# Editing a nanobody against a DNA methyltransferase

Target, a Terrabacteria group DNA methyltransferase, possibly one domain of it: MNRKTLFNRYLLNLTEVARRGDAREESFYTSLEDLLEQVAQATGRAHVHVTTLPKSTEAGNPDFRLWNGTDSIIGYIEAKNPVQENLDHIETSEQLHRYRWTFPNLILTNFLEFRLYRDGELVDSVLAARPYVLNQLRAAPPLENADKLWDLLERALAESK

Starting nanobody: QVQLQESGGGLVQAGGSLRLSCAASGRTFSILKMGWFRQAPGKEREFVAAIQMDNGSTNYADSVKGRFTISRDNAKNTVYLQMNSLKPEDTAVYYCAAVTEEGLDNFYYYWGQGTQVTVSS

Structure prediction before any mutation:
């Protein structure tokens, strides 16, 4: 399956979830897990596991852990509802500052824009599709930046050595 | 539980230096990183510097790189922030922070009470 076909399927899956009318942030998790699993398989990383972490009232946990299948954690993902169209406000929040400080490999996403942080510094950012099309028009947004998105996701799934 | 106590704050002239200390007590064996955040009036608390307790690896906010140095003394469970070439914009309450991991993926954050740093022009 080529990159554009895989990403367009992902965007269609997000659109189906959004059209339900009662979608919460967690409603989109399966679509992202499927995307990451497919990219991992296509890039020779079939042993990489994406684990949804339980919400905690006492601990500061991101939404997902990336595990290499043997002996180490690759990174973490913090996901926001796609209606959070401006990630700049999230990026500068106290929560995100704590996560960037804590985790050596972190992704921030609203499922349409992806920002990769290494050791607390932003190293890549990709907008895959316009959130307003999904949120306001309830339609599958046109795919943008497919090759850059592939490169970002491949780096995020790779061990940081 | 982890308790953090800062010291070393005060009033200093622009261009001067100040050294902050943070002593950790309690269940200190579980601390992964210690660091410093600061908060100026009307702003959110922002990251300043951190040190990883097992290997000494350091991180700094861009605004303080080259001027501030974080260090540790593991025998005393204490971290230090050496602040050189201080500017009026460094004026803030400085908070010591620690993060622990208990169980799988459960990260807990602890904060000191803060120490005031005032840089006069």
């Amino acid at each position: 399956m080529n990159r554009k076909t895989l990403f367009n399927r992902y965007l269609l899956n997000l659109t189906e979830v959004a059209r339900r009318g009662d979608a919460r942030e967690e409603s989109f998790y399966t679509s992202l897990e499927d995307l990451l699993e497919q990219v991992a398989q296509a890039t020779g990383r079939a042993h990489v596991h994406v684990t949804t972490l339980p919400k905690s009232t006492e601990a500061g946990n991101p939404d997902f852990r990336l595990w290499n299948g043997t002996d180490s954690i690759i990174g973490y993902i913090e996901a926001k509802n796609p209606v959070q169209e401006n990630l700049d406000h999230i990026e500068t929040s106290e929560q995100l500052h704590r996560y960037r400080w804590t985790f050596p490999n972190l992704i921030l996403t609203n499922f349409l824009e992806f920002r990769l942080y290494r050791d607390g510094e932003l190293v890549d950012s990709v907008l895959a599709a316009r959130p307003y099309v999904l949120n306001q028009l309830r339609a599958a947004p046109p795919l943008e930046n497919a090759d850059k998105l592939w490169d970002l996701l491949e780096r995020a799934l790779a061990e940081s050595k | 539980q982890v308790q953090l106590q800062e010291s070393g704050g005060g009033l200093v002239q622009a261009g001067g230096s100040l050294r902050l200390s943070c002593a950790a007590s309690g269940r200190t064996f579980s601390i992964l990183k210690m660091g410093w955040f600061r908060q100026a009036p009307g702003k959110e608390r922002e990251f300043v510097a951190a040190i990883q307790m097992d290997n000494g690896s350091t991180n700094y906010a861009d605004s303080v790189k080259g001027r501030f140095t974080i260090s540790r003394d593991n025998a005393k469970n204490t971290v230090y922030l050496q602040m050189n070439s201080l500017k009026p914009e460094d004026t803030a309450v400085y908070y010591c922070a620690a993060v622990t991991e208990e169980g799988l993926d459960n990260f807990y954050y602890y904060w000191g009470q803060g120490t005031q740093v005032t840089v006069s022009s």

The target site includes a helix bearing R98, W101 and T102, a loop spanning E58 to N61, and strand residues R65 and Y76. Edited positions always belong to the nanobody, which is numbered sequentially rather than by an antibody scheme. All structures and binding effects here are computed, and however plausible, none is measured.

## Round 1: K to Q at position 33

Can a neutral amide replace this CDR1 lysine?

Result: The variant is predicted to bind worse. K33 lies against target W101 and hydrogen-bonds to its backbone, while the glutamine variant has no reliable pose. Lysine's reach or charge may matter. The starting nanobody remains the working design.

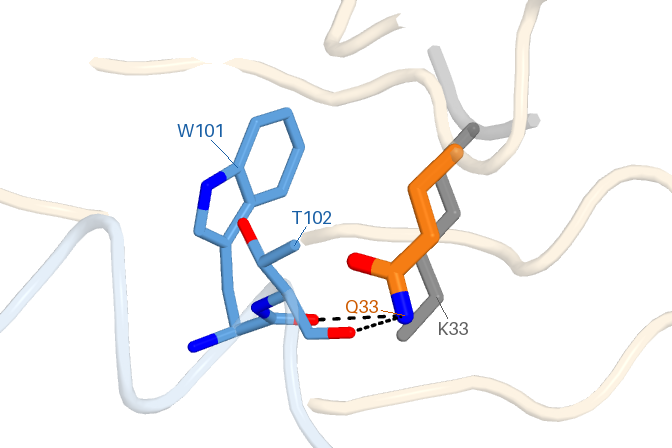
K to Q at position 33 near target W101 and T102, with the old side chain gray, the new orange and target residues blue. The close-ups each come from a single predicted structure, whose polar contacts are dashed; a bond that most other predictions lack is treated as absent in the text.

## Round 2: K to R at position 33, G to I at position 35, F to V at position 107

What if CDR1 gains bulk while CDR3 loses a ring?

Result: The combination is predicted to diminish binding and is dropped. K33 contacts target W101, G35 grazes it, and F107 rests against target Y76 and F103. The new pose is uncertain, and no single edit can be blamed.

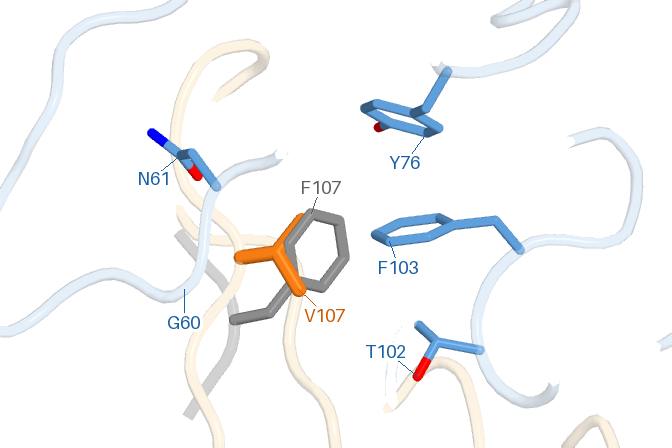
F to V at position 107, near target Y76 and F103.

## Round 3: N to D at position 106

Does a negative charge suit this CDR3 position?

Result: Predicted binding worsens, so asparagine stays. N106 touches target A59 and hydrogen-bonds to target N61. Aspartate's charge may be costly to bury here, though no dependable pose confirms this.

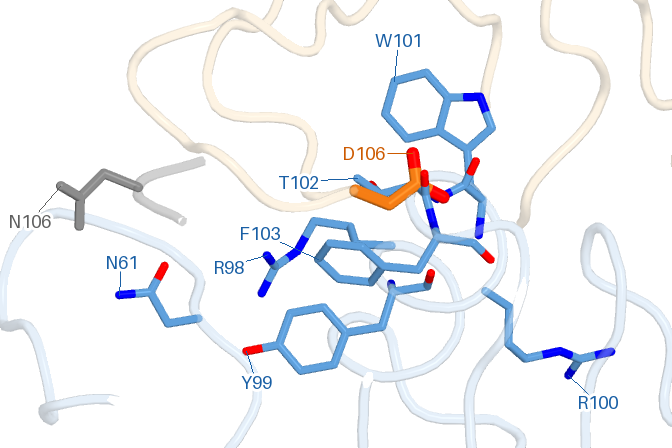
N to D at position 106, overlaid on the earlier pose, with target N61 and R98.

## Round 4: A to I at position 97, F to Y at position 107

How does CDR3 fare with a larger hydrophobe and an extra hydroxyl?

Result: This pair is predicted to bind better and enters the working design. I97 keeps alanine's contact with target W101 and also reaches R98. Y107 preserves the ring packing and the backbone bond to target G60, adding hydrogen bonds to target Y76 and, through its backbone, N61. Either edit could be responsible. In the framework, W111 meets target E94 while F37 leaves target W101.

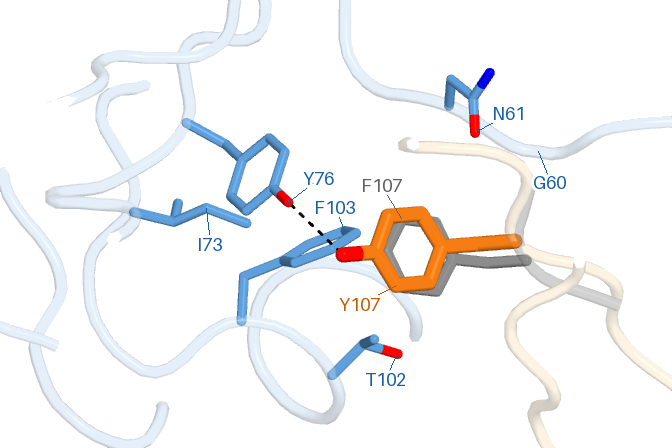
F to Y at position 107, near target N61, Y76 and F103.

## Round 5: Y to T at position 109

Can a smaller hydroxyl-bearing residue serve in CDR3?

Result: Threonine is predicted to diminish binding sharply and is rejected. Y109 fits against target G60, R98 and W101 and hydrogen-bonds to T102. The variant cannot be placed reliably; threonine is probably too short to span that surface.

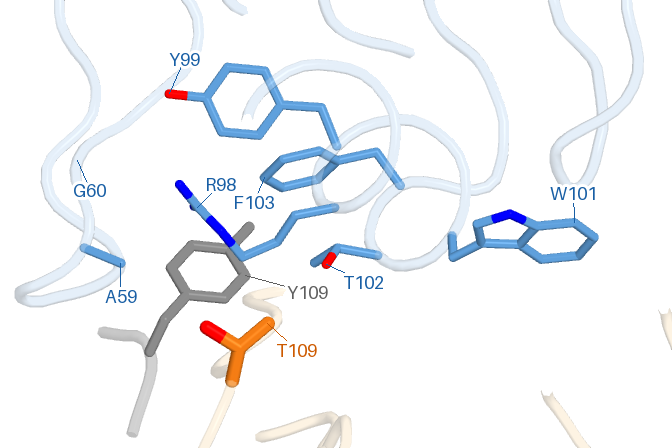
Y to T at position 109, near target R98, W101 and T102.

## Round 6: M to D at position 34, Y to H at position 109

What about a smaller ring, alongside an acid in CDR1?

Result: The pair is predicted to bind far worse and is discarded. No convincing pose emerges. Histidine may not reproduce tyrosine's contacts. M34 only brushes target W101, but this position usually faces the nanobody's core, where charge could disturb folding.

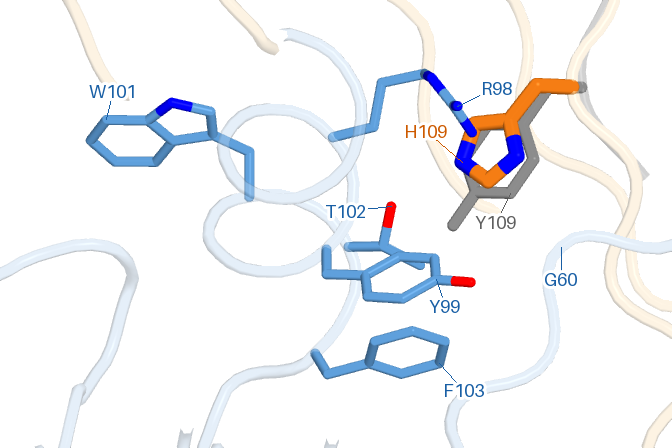
Y to H at position 109, near target R98, W101 and T102.

## Round 7: Y to K at position 108

What does a positive charge do here in CDR3?

Result: Predicted binding is about unchanged, and tyrosine stays. Y108 leans on target E58 and A59, whereas lysine finds no lasting partner, and nanobody Y107 loses its backbone bond to target G60. The ring at 108 appears dispensable.

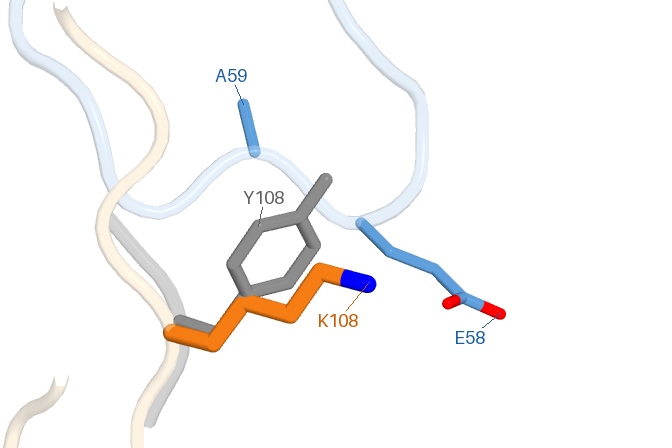
Y to K at position 108, near target E58 and A59.

## Round 8: G to S at position 35, Y to H at position 108, Y to T at position 109

How do these polar replacements fare together?

Result: They are predicted to diminish binding greatly, and none is kept. G35 skims target W101, and the tyrosines cover the target's loop and helix. The new contacts are uncertain, but threonine at 109, already damaging alone, could explain the loss.

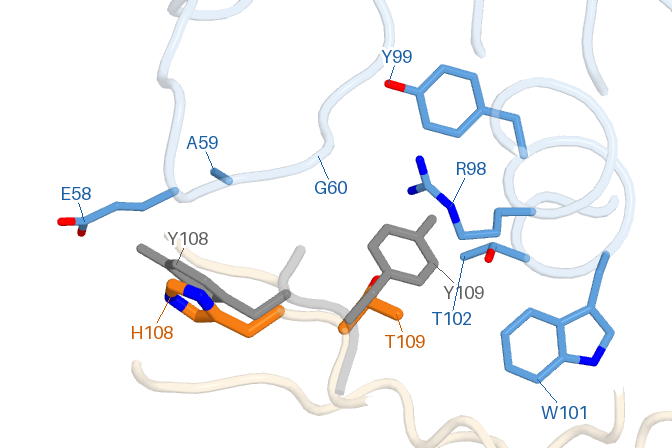
Y to T at position 109 and Y to H at position 108, overlaid on the earlier pose near target E58 and R98.

## Round 9: A to W at position 50, Y to F at position 108, Y to Q at position 109

What if CDR2 gains a ring as both tyrosines change?

Result: This variant is predicted to bind much worse and is set aside. Its placement is unresolved. Tryptophan might crowd target W101, which A50 touches, and glutamine removes the ring at 109. Phenylalanine at 108 is chemically milder, but the effects cannot be separated.

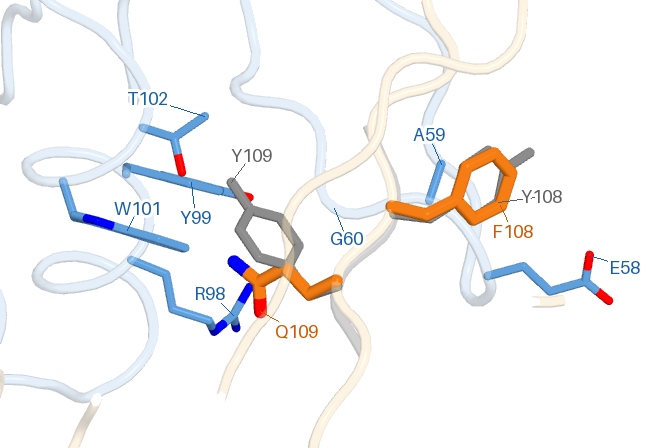
Y to Q at position 109 and Y to F at position 108, overlaid on the earlier pose near target E58 and R98.

## Round 10: A to G at position 50, D to S at position 54, L to V at position 104

What follows from trimming CDR2 and CDR3 side chains?

Result: The edits are predicted to boost binding, and all carry forward. G50 gives up most of alanine's contact with target W101, while framework F37 regains that ring, perhaps because the surfaces settle differently. Position 54 still lacks a steady partner and 104 still only grazes target R65, so the cause is unclear.

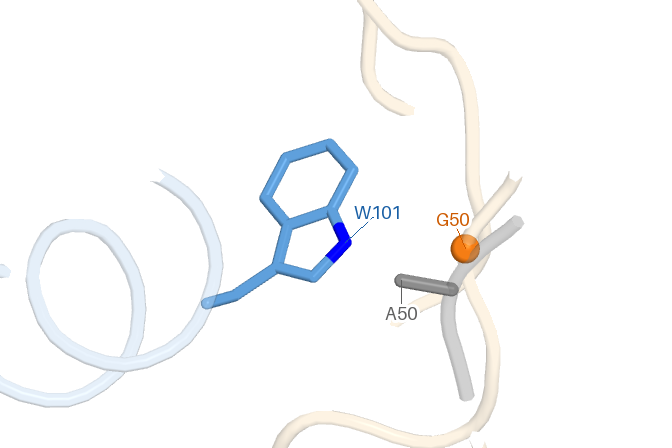
A to G at position 50, near target W101.

## Round 11: N to Y at position 106

Does an aromatic ring suit this CDR3 position?

Result: Tyrosine is predicted to bind better and joins the working design. By now N106 makes only glancing contact with target A59 and N61. Y106 rests against A59, suggesting that a broad, uncharged ring covers this small hydrophobic patch better than asparagine or aspartate.

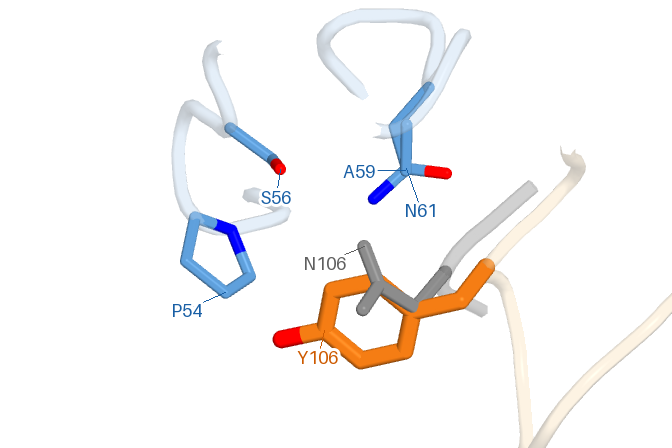
N to Y at position 106, near target A59 and N61.

## Round 12: Y to K at position 108

How does lysine fare in the current working design?

Result: Binding is predicted to stay about level, so the edit is not adopted. K108 touches target E58 and forms a salt bridge with it, but loses tyrosine's contact with A59. These effects may cancel.

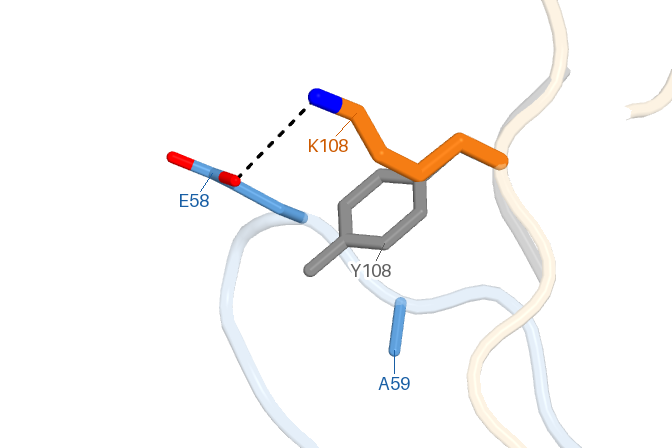
Y to K at position 108, beside target E58 and A59.

## Round 13: I to E at position 97, Y to F at position 107

What if CDR3 gains an acid and loses a hydroxyl?

Result: The pair is predicted to bind far worse and is rejected. I97 nestles against target R98 and W101, whereas glutamate scarcely reaches R98 despite their opposite charges. F107 keeps its packing but loses the hydrogen bond to target Y76. Among other shifts, nanobody V99 leaves target W101, and Y109 bonds to target G60 instead of T102. Since the starting design accommodates F107, glutamate is the likelier cause, though it is not tested alone.

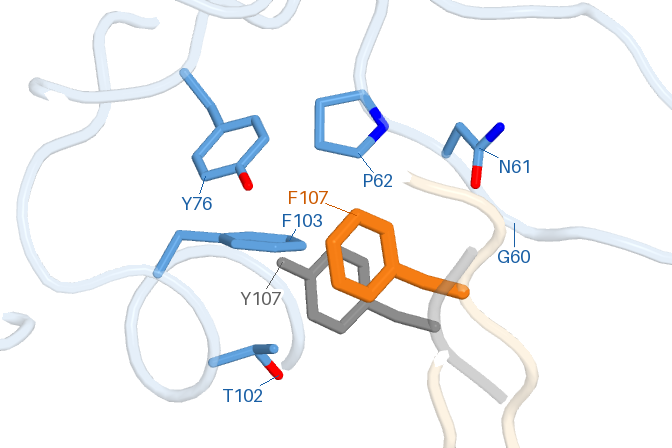
Y to F at position 107, near target Y76 and F103.

## Round 14: F to S at position 29, E to Q at position 101, Y to K at position 108

What happens when lysine comes with other CDR1 and CDR3 edits?

Result: Together they are predicted to boost binding, and all are kept. K108 again trades contact with target A59 for a salt bridge to E58. Nanobody positions 29 and 101 have no persistent target contact before or after. Because lysine alone is neutral, the gain probably involves at least one companion edit, but the contacts do not explain how.

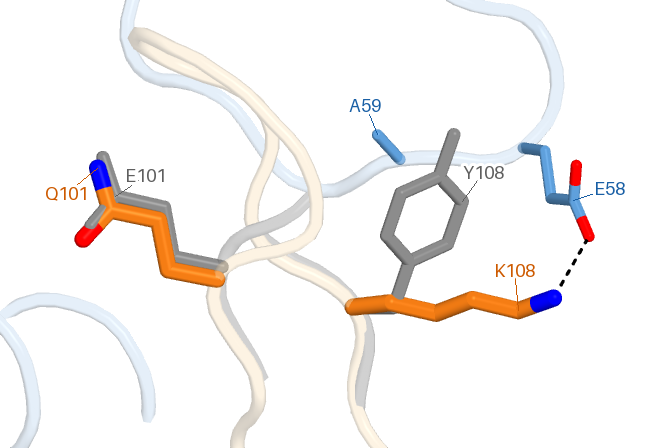
Y to K at position 108 and E to Q at position 101, with target E58 and A59.

## Round 15: M to I at position 34, G to T at position 50, D to Y at position 105

How do branched residues combine with a ring replacing a CDR3 acid?

Result: Predicted binding falls steeply, and the working design stands. M34 and G50 hardly meet target W101, but D105 forms a salt bridge with target R65, hydrogen-bonds to Y76 and N61, and touches L53. Disrupting that network is a plausible cause, although the variant lacks a trustworthy pose and the other edits may contribute.

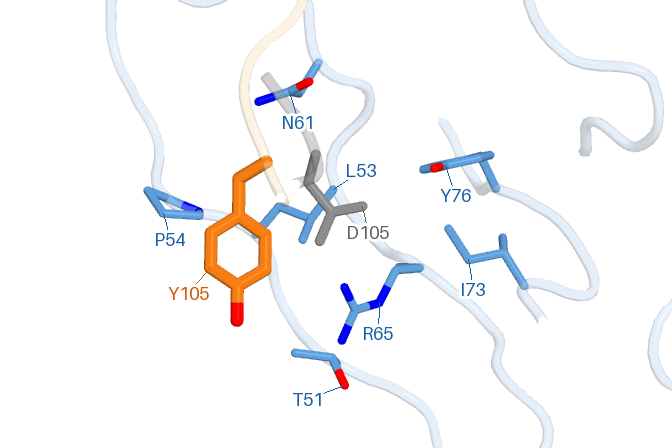
D to Y at position 105, near target L53, R65 and Y76.

## Round 16: V to P at position 99, Y to L at position 107, Y to F at position 109

Can nonpolar side chains serve at all these CDR3 positions?

Result: The variant is predicted to bind much worse and is dropped. Packing persists: P99 meets target W101 and T102, L107 meets G60 and F103, and F109 meets G60, R98 and Y99. However, the tyrosines' hydrogen bonds to target Y76 and T102 disappear, and framework E46 and F47 lose target H97. New contacts elsewhere apparently cannot compensate.

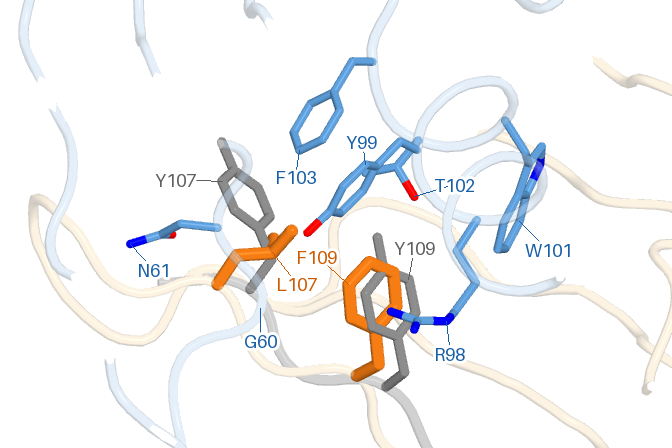
Y to L at position 107 and Y to F at position 109, near target R98, T102 and F103.

## What this target wants from a binder

The best design comes from round 14 and is predicted to bind far better than the start, with a confidently modelled interface. It carries the edits of rounds 4, 10, 11 and 14.

Final nanobody: QVQLQESGGGLVQAGGSLRLSCAASGRTSSILKMGWFRQAPGKEREFVAGIQMSNGSTNYADSVKGRFTISRDNAKNTVYLQMNSLKPEDTAVYYCIAVTQEGVDYYKYYWGQGTQVTVSS

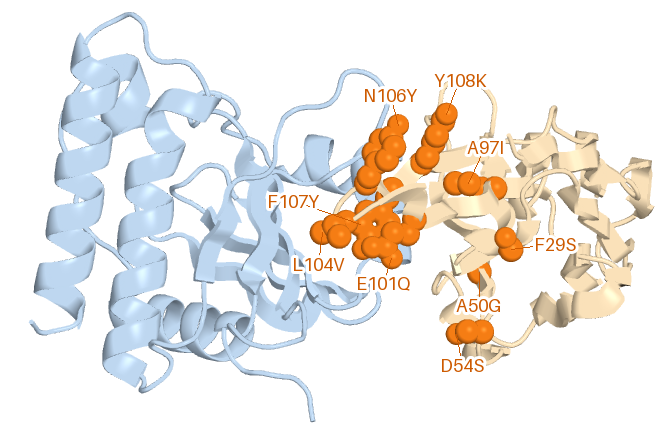
The final complex, with the target pale blue, the nanobody pale orange and side chains that differ from the start as orange spheres.

The predictions favor a CDR3 that combines packing with well-placed polar groups. Tyrosine at 109, against target R98 and T102, has the clearest support. Aspartate at 105 pairs with target R65, and tyrosine at 107 links target Y76 and F103, though both are tested only in combinations. Tyrosine at 106 suits target A59, while 108 accepts tyrosine or lysine beside target E58.

Around target W101, the predictions favor lysine at 33, hydrophobic residues at 97 and 99, and probably a small residue at 50. Framework F37, F47 and W111 extend the contact along the target helix.

They disfavor shrinking Y109, glutamine at 33 and aspartate at 106. Less directly, they also argue against acids at 34 or 97, bulk at 50, replacing D105, and removing the hydroxyls at 107 and 109.